# Side-chain swaps in a minibinder against an NAD(P)-binding domain

The target is an NAD(P)-binding domain-containing protein from Mesangiospermae.

Target sequence: MVLEAGGCVLRLAGLYQMERGAHYFWLKKGLVEQRPDHIINMIHYEDAASLAIAILKKQLHGRIFLGCDNLPLSRQEIMDYVDQSGKFSMKFQSFTGTSGPLGKRLNNSKTRAEIGWQPKYPSFPQFLGLQE

Starting binder: QYSAPGVGMRAVVDEEEKIVNIYIGIEVEKLDGKPKKIVDFMEKSFTDEEYSVEVHLYLRAFTEEEKKEEDAQ

In silico complex, binder last:
């Protein structure tokens, strides 16, 4: 494809929508052999797309941007919100893993300021209709 | 995997690094007319929780054949 000659890169956090993403995958499995305390960075599919379009409209060159909603959550917190939401008929059992990487908390405030972009869904619990 | 005049979108999986690389090439004059197609393509590029996603954004078309073929059909 086009070689790397001046394009921009958008690095995305974990993409989600109501019935797609890590939370839905875990719901379908029920019992997941991963550690519950691993930090997941997230961004809604609509926000990822709107950010990509906003970056393109800036006509920038050779830049790297970060796409995340700035509210990273552990795997357990994600599924606790899923349970609290009452929006899913499937029941998640538990995370059984005890090892593996812990993840990192990302922040894209610099990207938002430079691009002039705000997410439609600022967090996963807000997307699910839960109050903060 | 998607092609239209002035628009190209492709996903390439790097199994070693566990990265899905999405390439979007779009001519500037096409930006306002294609936001839904970008959303749809990103949704079709399924993301396993173990894979990260990087989107490569270019203000030009990818291949000249792809640019010409969609308008001809």
């Amino acid at each position: 494809m086009v070689l790397e000659a001046g394009g921009c890169v958008l690095r995305l956090a974990g993409l989600y929508q109501m019935e797609r993403g890590a939370h839905y995958f875990w719901l379908k499995k029920g019992l997941v052999e991963q550690r519950p305390d691993h930090i997941i960075n997230m961004i809604h599919y609509e926000d990822a797309a709107s950010l990509a379009i906003a970056i393109l409209k800036k006509q920038l060159h050779g830049r790297i941007f970060l796409g995340c909603d700035n509210l990273p959550l552990s795997r357990q917190e994600i599924m606790d919100y899923v349970d609290q939401s009452g929006k899913f008929s499937m029941k998640f059992q538990s995370f059984t893993g005890t090892s593996g990487p812990l993840g990192k908390r990302l922040n894209n405030s610099k990207t938002r300021a430079e691009i002039g972009w705000q997410p439609k869904y600022p967090s996963f619990p807000q997307f699910l209709g839960l109050q903060e | 995997q998607y092609s239209a005049p002035g628009v190209g979108m492709r996903a390439v999986v790097d199994e070693e690094e566990k990265i899905v690389n999405i390439y979007i090439g779009i001519e500037v004059e096409k930006l306002d007319g294609k936001p839904k197609k970008i959303v749809d393509f990103m949704e079709k590029s399924f993301t396993d929780e173990e894979y990260s996603v990087e989107v490569h954004l270019y203000l030009r078309a990818f291949t000249e054949e792809e640019k010409k073929e969609e308008d001809a059909q």

Every structure and binding outcome here comes from prediction, and none has been measured.

## Step 1: p.Glu54Met

The swap puts an uncharged, flexible methionine in place of Glu54, on the binder's fourth strand. The glutamate lies against target Arg11 and forms a salt bridge with it.

Consider p.Glu54Met, which is predicted to worsen binding sharply. The variant cannot be placed reliably on the target, so no new contacts explain the result. Methionine may offer little in return for the lost interactions, though this does not prove that the charge is essential. The starting design remains the current lead.

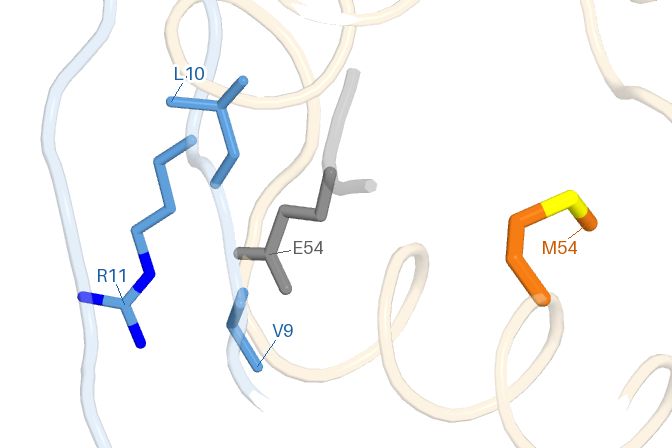
The p.Glu54Met variant is laid onto the earlier pose, with the old side chain gray, the new one orange, and target Val9, Leu10 and Arg11 blue. Dashes in these pictures mark polar contacts in a single prediction; a bond that most other predictions lack is treated as absent in the text.

## Step 2: p.Glu49Asp

Binder Glu49 sits in a loop and has no consistent partner on the target. Aspartate keeps its charge on a shorter side chain.

The p.Glu49Asp change is predicted to be about neutral for binding. Asp49 grazes target Ala22 and Phe25, while the binder's first helix rearranges its contacts with target Tyr45 and Ala49. The length of this acid seems to matter little, and the swap is not kept.

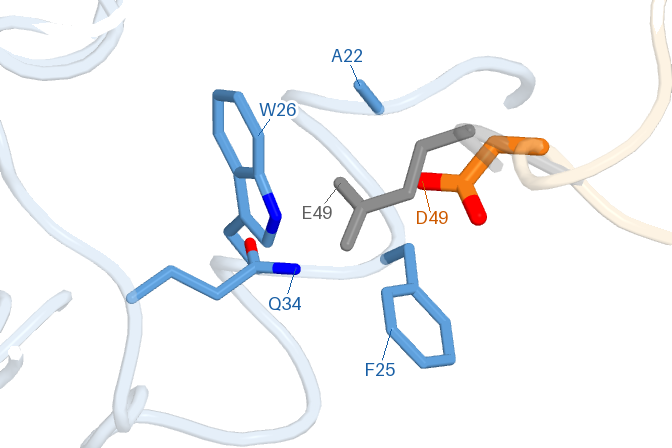
The p.Glu49Asp swap is shown with target Ala22, Phe25, Trp26 and Gln34.

## Step 3: p.Leu57Ala

Leu57, on the binder's fourth strand, makes a backbone hydrogen bond with target Cys8 and nestles against target Ala52, Ile55 and Leu56. Alanine trims its side chain to a methyl group.

The expectation is that p.Leu57Ala weakens binding. The binder adopts a different pose, in which Ala57 has no lasting contact. A methyl group is probably too small to cover this hydrophobic patch and hold the strand in place. Leucine stays.

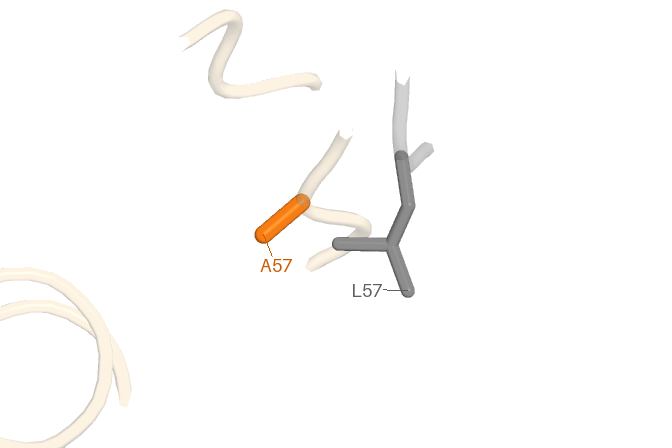
The p.Leu57Ala site is shown with the old binder laid onto the new pose and no target residue near enough to draw.

## Step 4: p.Leu57Tyr

The same binder leucine, seated against target Ala52, Ile55 and Leu56, now becomes a larger aromatic residue with a polar tip.

Consider p.Leu57Tyr, which is modelled as making binding far worse. The pose shifts and Tyr57 only brushes target Leu10. Binder Arg10 loses target Met1, and binder Leu31 loses target Leu56 and Lys57. Together with the alanine result, this suggests a site suited to a medium-sized aliphatic side chain. The current lead is unchanged.

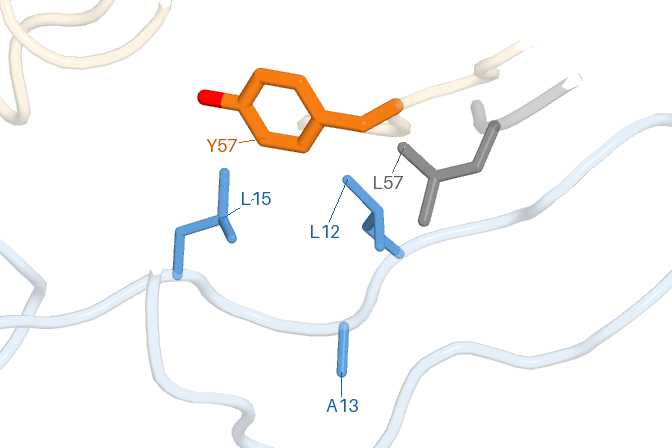
The p.Leu57Tyr swap is shown with target Leu12, Ala13 and Leu15, the old binder laid onto the new pose.

## Step 5: p.Tyr58Arg

Tyr58, next along the binder strand, rests on target Gly7. Arginine replaces its ring with a long, positively charged side chain.

The p.Tyr58Arg change hurts predicted binding. Arg58 makes only glancing contact with target Gly7 and Leu56, and binder Arg10 leaves target Met1. Glycine leaves the backbone exposed, and a flat ring probably covers that surface better than a flexible chain does. The swap is dropped.

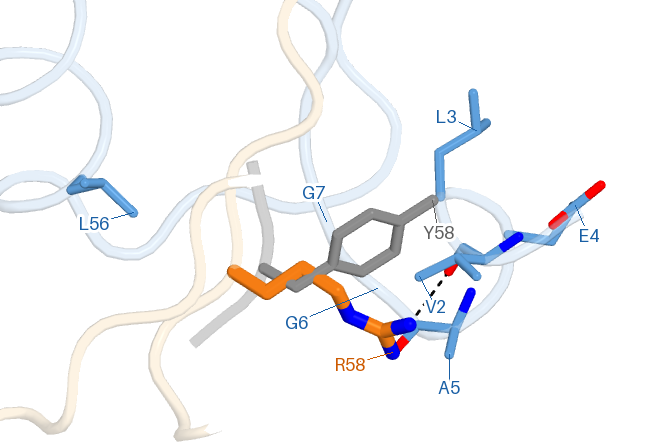
The p.Tyr58Arg swap is shown with target Val2 through Gly7 and Leu56.

## Step 6: p.Leu59Asp

Binder Leu59, in the loop after the fourth strand, touches target Leu56 and Gln59. Aspartate is smaller and negatively charged.

The prediction is that p.Leu59Asp strengthens binding. Asp59 keeps the contact with target Gln59 and gives up the one with Leu56, so the contacts do not explain the gain. A polar residue may simply suit this loop better. This variant becomes the current lead.

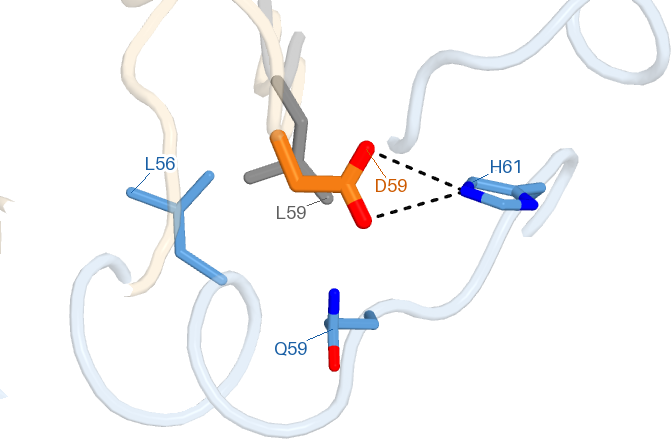
The p.Leu59Asp swap is shown with target Leu56, Gln59 and His61.

## Step 7: p.Glu43Thr

Glu43, on the binder's first helix, leans on target Tyr45 and makes a backbone hydrogen bond to target Arg20. Threonine is shorter, branched and uncharged.

Consider p.Glu43Thr, which is expected to leave binding much as it is. Thr43 still meets target Tyr45, but the hydrogen bond goes. Binder Phe46 takes over from Met42 against target Ala48, and binder Ile38 loses target Ile53. The interface appears to absorb this rearrangement, and the current lead keeps Glu43.

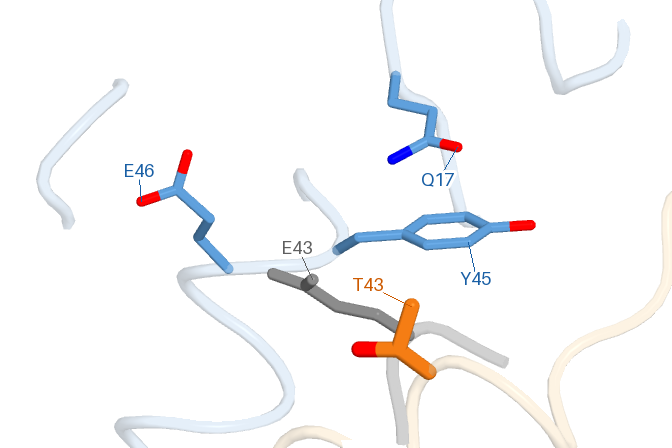
The p.Glu43Thr swap is shown with target Gln17, Tyr45 and Glu46.

## Step 8: p.Leu31Pro

Leu31 reaches from a binder loop to target Leu56 and Lys57. Proline has less reach and restricts the backbone.

The p.Leu31Pro change hurts computed binding badly. The binder shifts, Pro31 finds no stable partner, and binder Val39 parts from target Ala49. Lost hydrophobic packing, an altered loop shape or both could be responsible. Leu31 is retained.

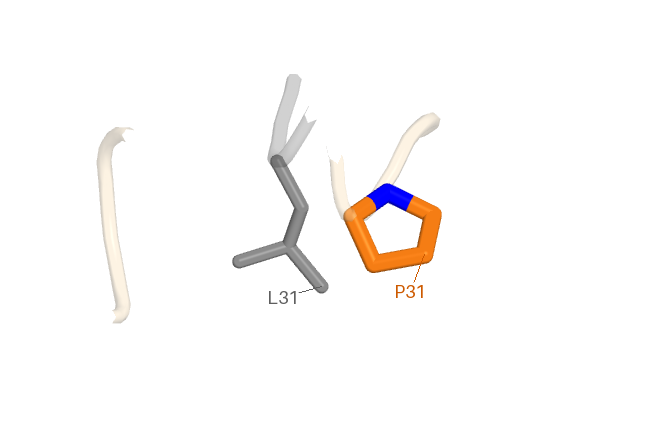
The p.Leu31Pro site is shown with the old binder laid onto the new pose and no target residue within drawing range.

## Step 9: p.Glu66Tyr

Glu66, on the binder's second helix, only skims target Met1. The swap trades its acid group for a bulky ring.

The expectation is that p.Glu66Tyr weakens binding greatly. Tyr66 makes no persistent contact and the pose moves, separating binder Leu31, Val39 and Asp59 from target Leu56, Ala49 and Gln59, respectively. The faint original contact does not explain so large an effect, though the ring may disturb how the helix sits. Glu66 stays.

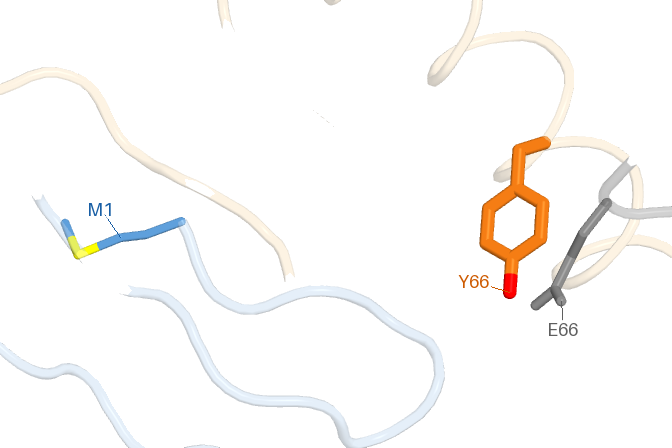
The p.Glu66Tyr swap is shown with target Met1.

## Step 10: p.Lys34Met

Lys34, on the binder's first helix, makes no regular contact with the target. Methionine is also long and unbranched, but carries no charge.

Consider p.Lys34Met, which is predicted to improve binding. Met34 lightly touches target Ile53, binder Val39 moves from target Ala49 to Tyr45, and binder Met42 and Glu43 gain packing against target Tyr45 and Arg20, respectively. A nonpolar residue near Ile53 may help the helix settle, although similar Tyr45 contacts bring no benefit in step 2. Met34 joins Asp59 in the current lead.

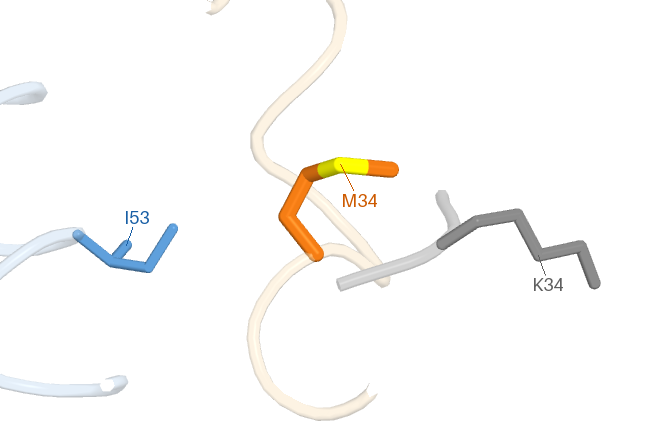
The p.Lys34Met swap is shown with target Ile53, the old binder laid onto the new pose.

## Step 11: p.Val53Met

Val53, on the binder's fourth strand, both packs against target Leu12 and pairs with its backbone. Methionine lengthens the side chain.

The p.Val53Met change is roughly neutral for modelled binding. Met53 keeps both interactions and reaches target Leu15. Binder His56 meets target Val9 and binder Tyr58 hydrogen bonds to the backbone of target Glu4, while binder Met42 loses target Ala49. Either hydrophobic residue seems adequate with the strand pairing intact. Valine stays.

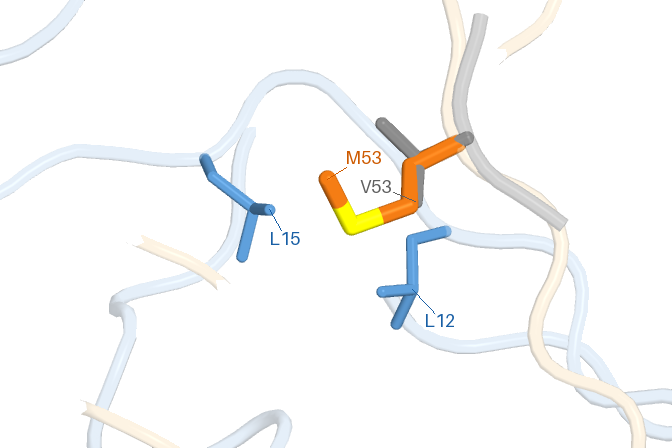
The p.Val53Met swap is shown with target Leu12 and Leu15.

## Step 12: p.Tyr58Phe

Binder Tyr58 lies over target Gly7. Phenylalanine removes only its hydroxyl group.

The prediction is that p.Tyr58Phe leaves binding essentially unchanged. Phe58 covers target Gly7 and also meets Leu3. Set beside the arginine variant, this suggests that the ring matters and the hydroxyl is dispensable. The current lead keeps tyrosine.

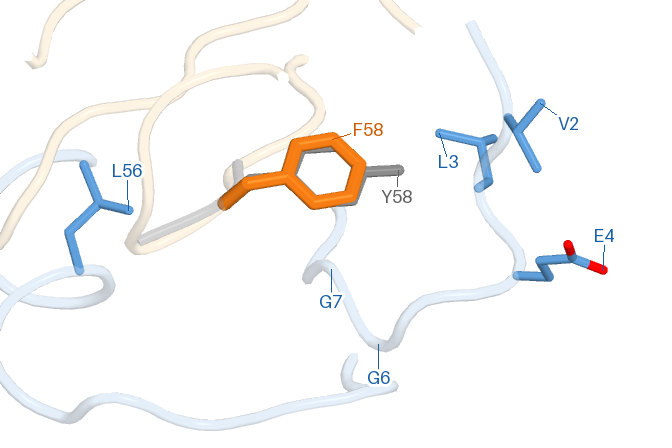
The p.Tyr58Phe swap is shown with target residues including Leu3, Gly6 and Gly7.

## Step 13: p.Glu54Phe

Binder Glu54, which packs and forms a salt bridge with target Arg11, now gives way to an aromatic ring.

Consider p.Glu54Phe, which is computed to leave binding about the same. Phe54 lies against target Val9 and Arg11. Binder Tyr58 gains a hydrogen bond to the backbone of target Glu4, and binder Met42 loses target Ala49. The salt bridge thus appears replaceable, perhaps because a rigid ring supplies broad packing that methionine cannot. The swap is not carried forward.

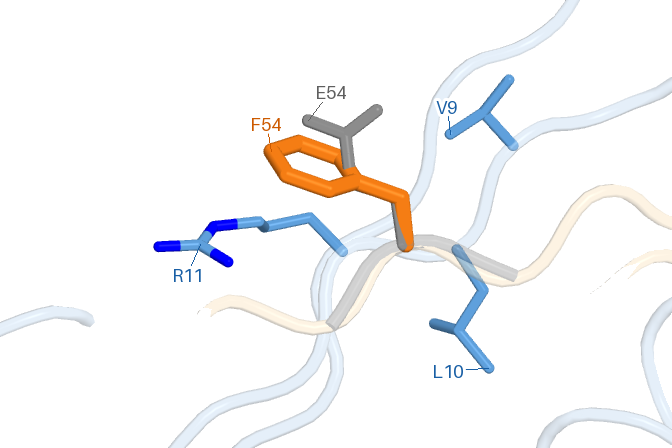
The p.Glu54Phe swap is shown with target Val9, Leu10 and Arg11.

## Step 14: p.Tyr58Gly

Glycine removes the whole side chain of binder Tyr58, including the ring resting on target Gly7.

The p.Tyr58Gly change is predicted to hurt binding. Gly58 scarcely reaches target Gly7 and Leu56, and binder Asp59 loses target Gln59. Binder Leu31 gains contact with target Ile53 and binder Asp32 forms a salt bridge with target Lys57, but these apparently cannot make up for the ring. Glycine may also loosen the strand. Tyr58 stays.

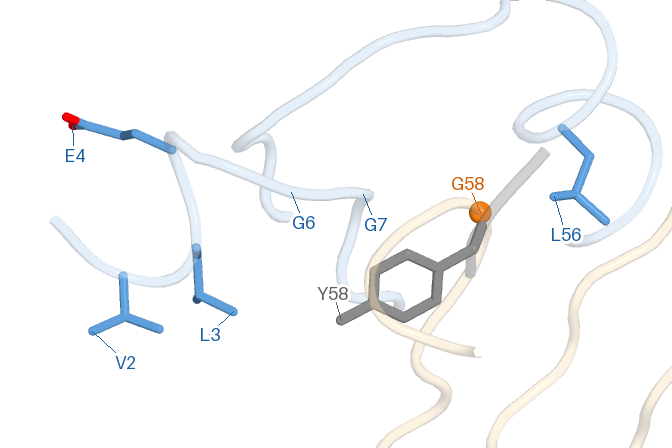
The p.Tyr58Gly swap is shown with target residues including Leu3, Gly7 and Leu56.

## Step 15: p.Glu49Gln

In the current lead, loop residue Glu49 rests against target Phe25. Glutamine has nearly the same shape without the charge.

The expectation is that p.Glu49Gln makes little difference to binding. Gln49 holds no steady contact, which suggests that neither the charge nor the touch on target Phe25 contributes much. Glutamate is retained.

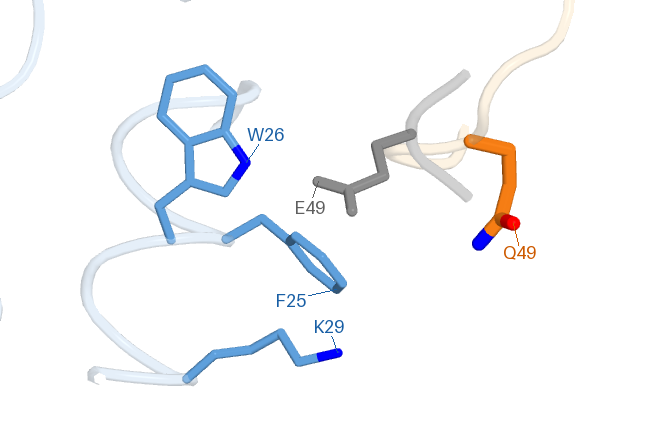
The p.Glu49Gln swap is shown with target Phe25, Trp26 and Lys29.

## Step 16: p.Gln73Arg

Gln73, at the binder's C-terminus, just grazes target Met1. Arginine adds length and positive charge.

Consider p.Gln73Arg, which is predicted to leave binding largely alone. Arg73 does not settle against the target, probably because this chain end is mobile and peripheral. The current lead stands.

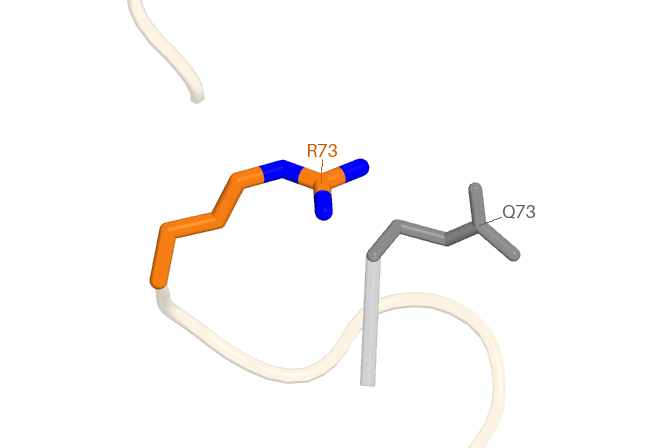
The p.Gln73Arg site is shown with the old binder laid onto the new pose and no target residue close enough to appear.

## Step 17: p.Glu70Leu

Glu70, on the binder's second helix, has only a faint contact with target Met1. Leucine also suits a helix but is hydrophobic.

The p.Glu70Leu change helps predicted binding. Leu70 packs against target Leu3. The target begins with a nonpolar run of Met1, Val2 and Leu3, and leucine likely shields part of it from water more favorably than an acid can. The swap enters the current lead alongside Met34 and Asp59.

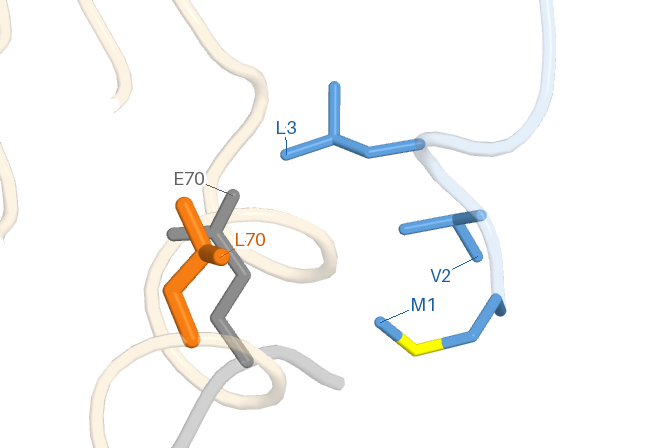
The p.Glu70Leu swap is shown with target Met1, Val2 and Leu3.

## Step 18: p.Phe46Ser

Phe46, in the loop after the binder's first helix, brushes target Arg20 and Tyr45. Serine is much smaller and polar.

The prediction is that p.Phe46Ser leaves binding about level. Ser46 hydrogen bonds to target Arg20 and binder Asp32 forms a salt bridge with target Lys57, while binder Met42 loses target Ala49. The ring seems to add little, or the gains and losses may cancel. The swap is not kept.

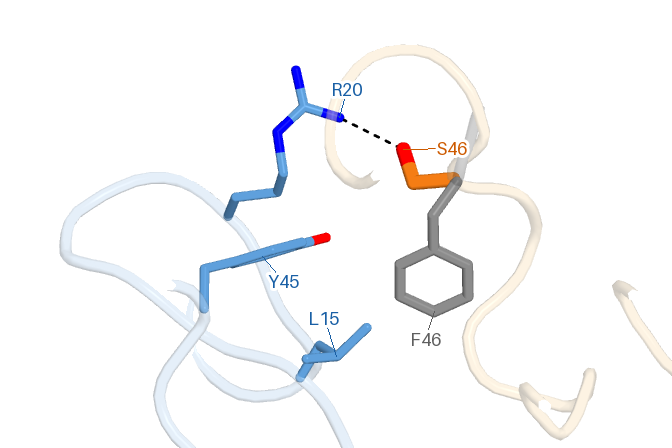
The p.Phe46Ser swap is shown with target Leu15, Arg20 and Tyr45.

## The best design

The best design carries p.Lys34Met, p.Leu59Asp and p.Glu70Leu. It is predicted to bind far better than the starting design, and its interface is modelled with confidence.

Final binder: QYSAPGVGMRAVVDEEEKIVNIYIGIEVEKLDGMPKKIVDFMEKSFTDEEYSVEVHLYDRAFTEEEKKELDAQ

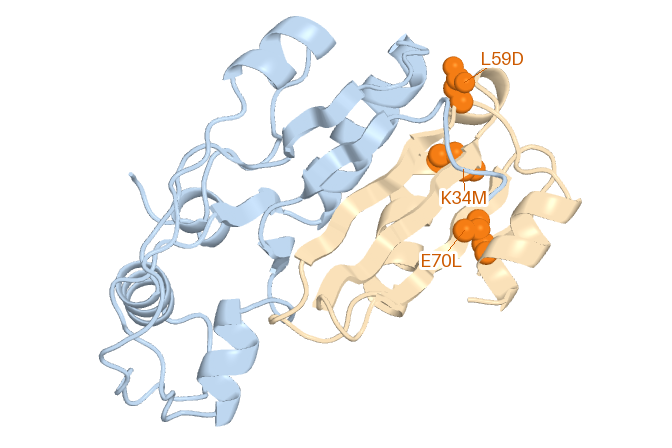
The whole complex is shown with the target pale blue, the binder pale orange, and the side chains from p.Lys34Met, p.Leu59Asp and p.Glu70Leu as orange spheres.

## What this target wants from a binder

The predictions favor a binder strand that pairs with the target's own, with binder Val53, Val55 and Leu57 hydrogen bonding to the backbone of target Leu12, Leu10 and Cys8. Along this binder strand, position 53 accepts valine or methionine, and position 54 accepts glutamate or phenylalanine opposite target Arg11. Position 57 favors leucine against target Ala52, Ile55 and Leu56, and position 58 favors an aromatic ring over target Gly7.

Around the strand, the favored packing is mostly hydrophobic. Binder Leu31 rests on target Leu56 and Lys57, while binder Ile38, Val39 and Met42, which are not varied here, cover the helical face from target Tyr45 to Ile53. Methionine is preferred to lysine at binder position 34, and leucine to glutamate at 70, beside target Leu3. Nonpolar is not always better, however, since binder position 59 prefers aspartate to leucine. Binder positions 43, 46, 49 and 73 tolerate the swaps tried.

The predictions argue against proline at binder position 31, methionine at 54, alanine or tyrosine at 57, arginine or glycine at 58, and tyrosine at 66. They favor preserving the paired strand and its flanking anchors while adding nonpolar contact where the target offers a matching surface.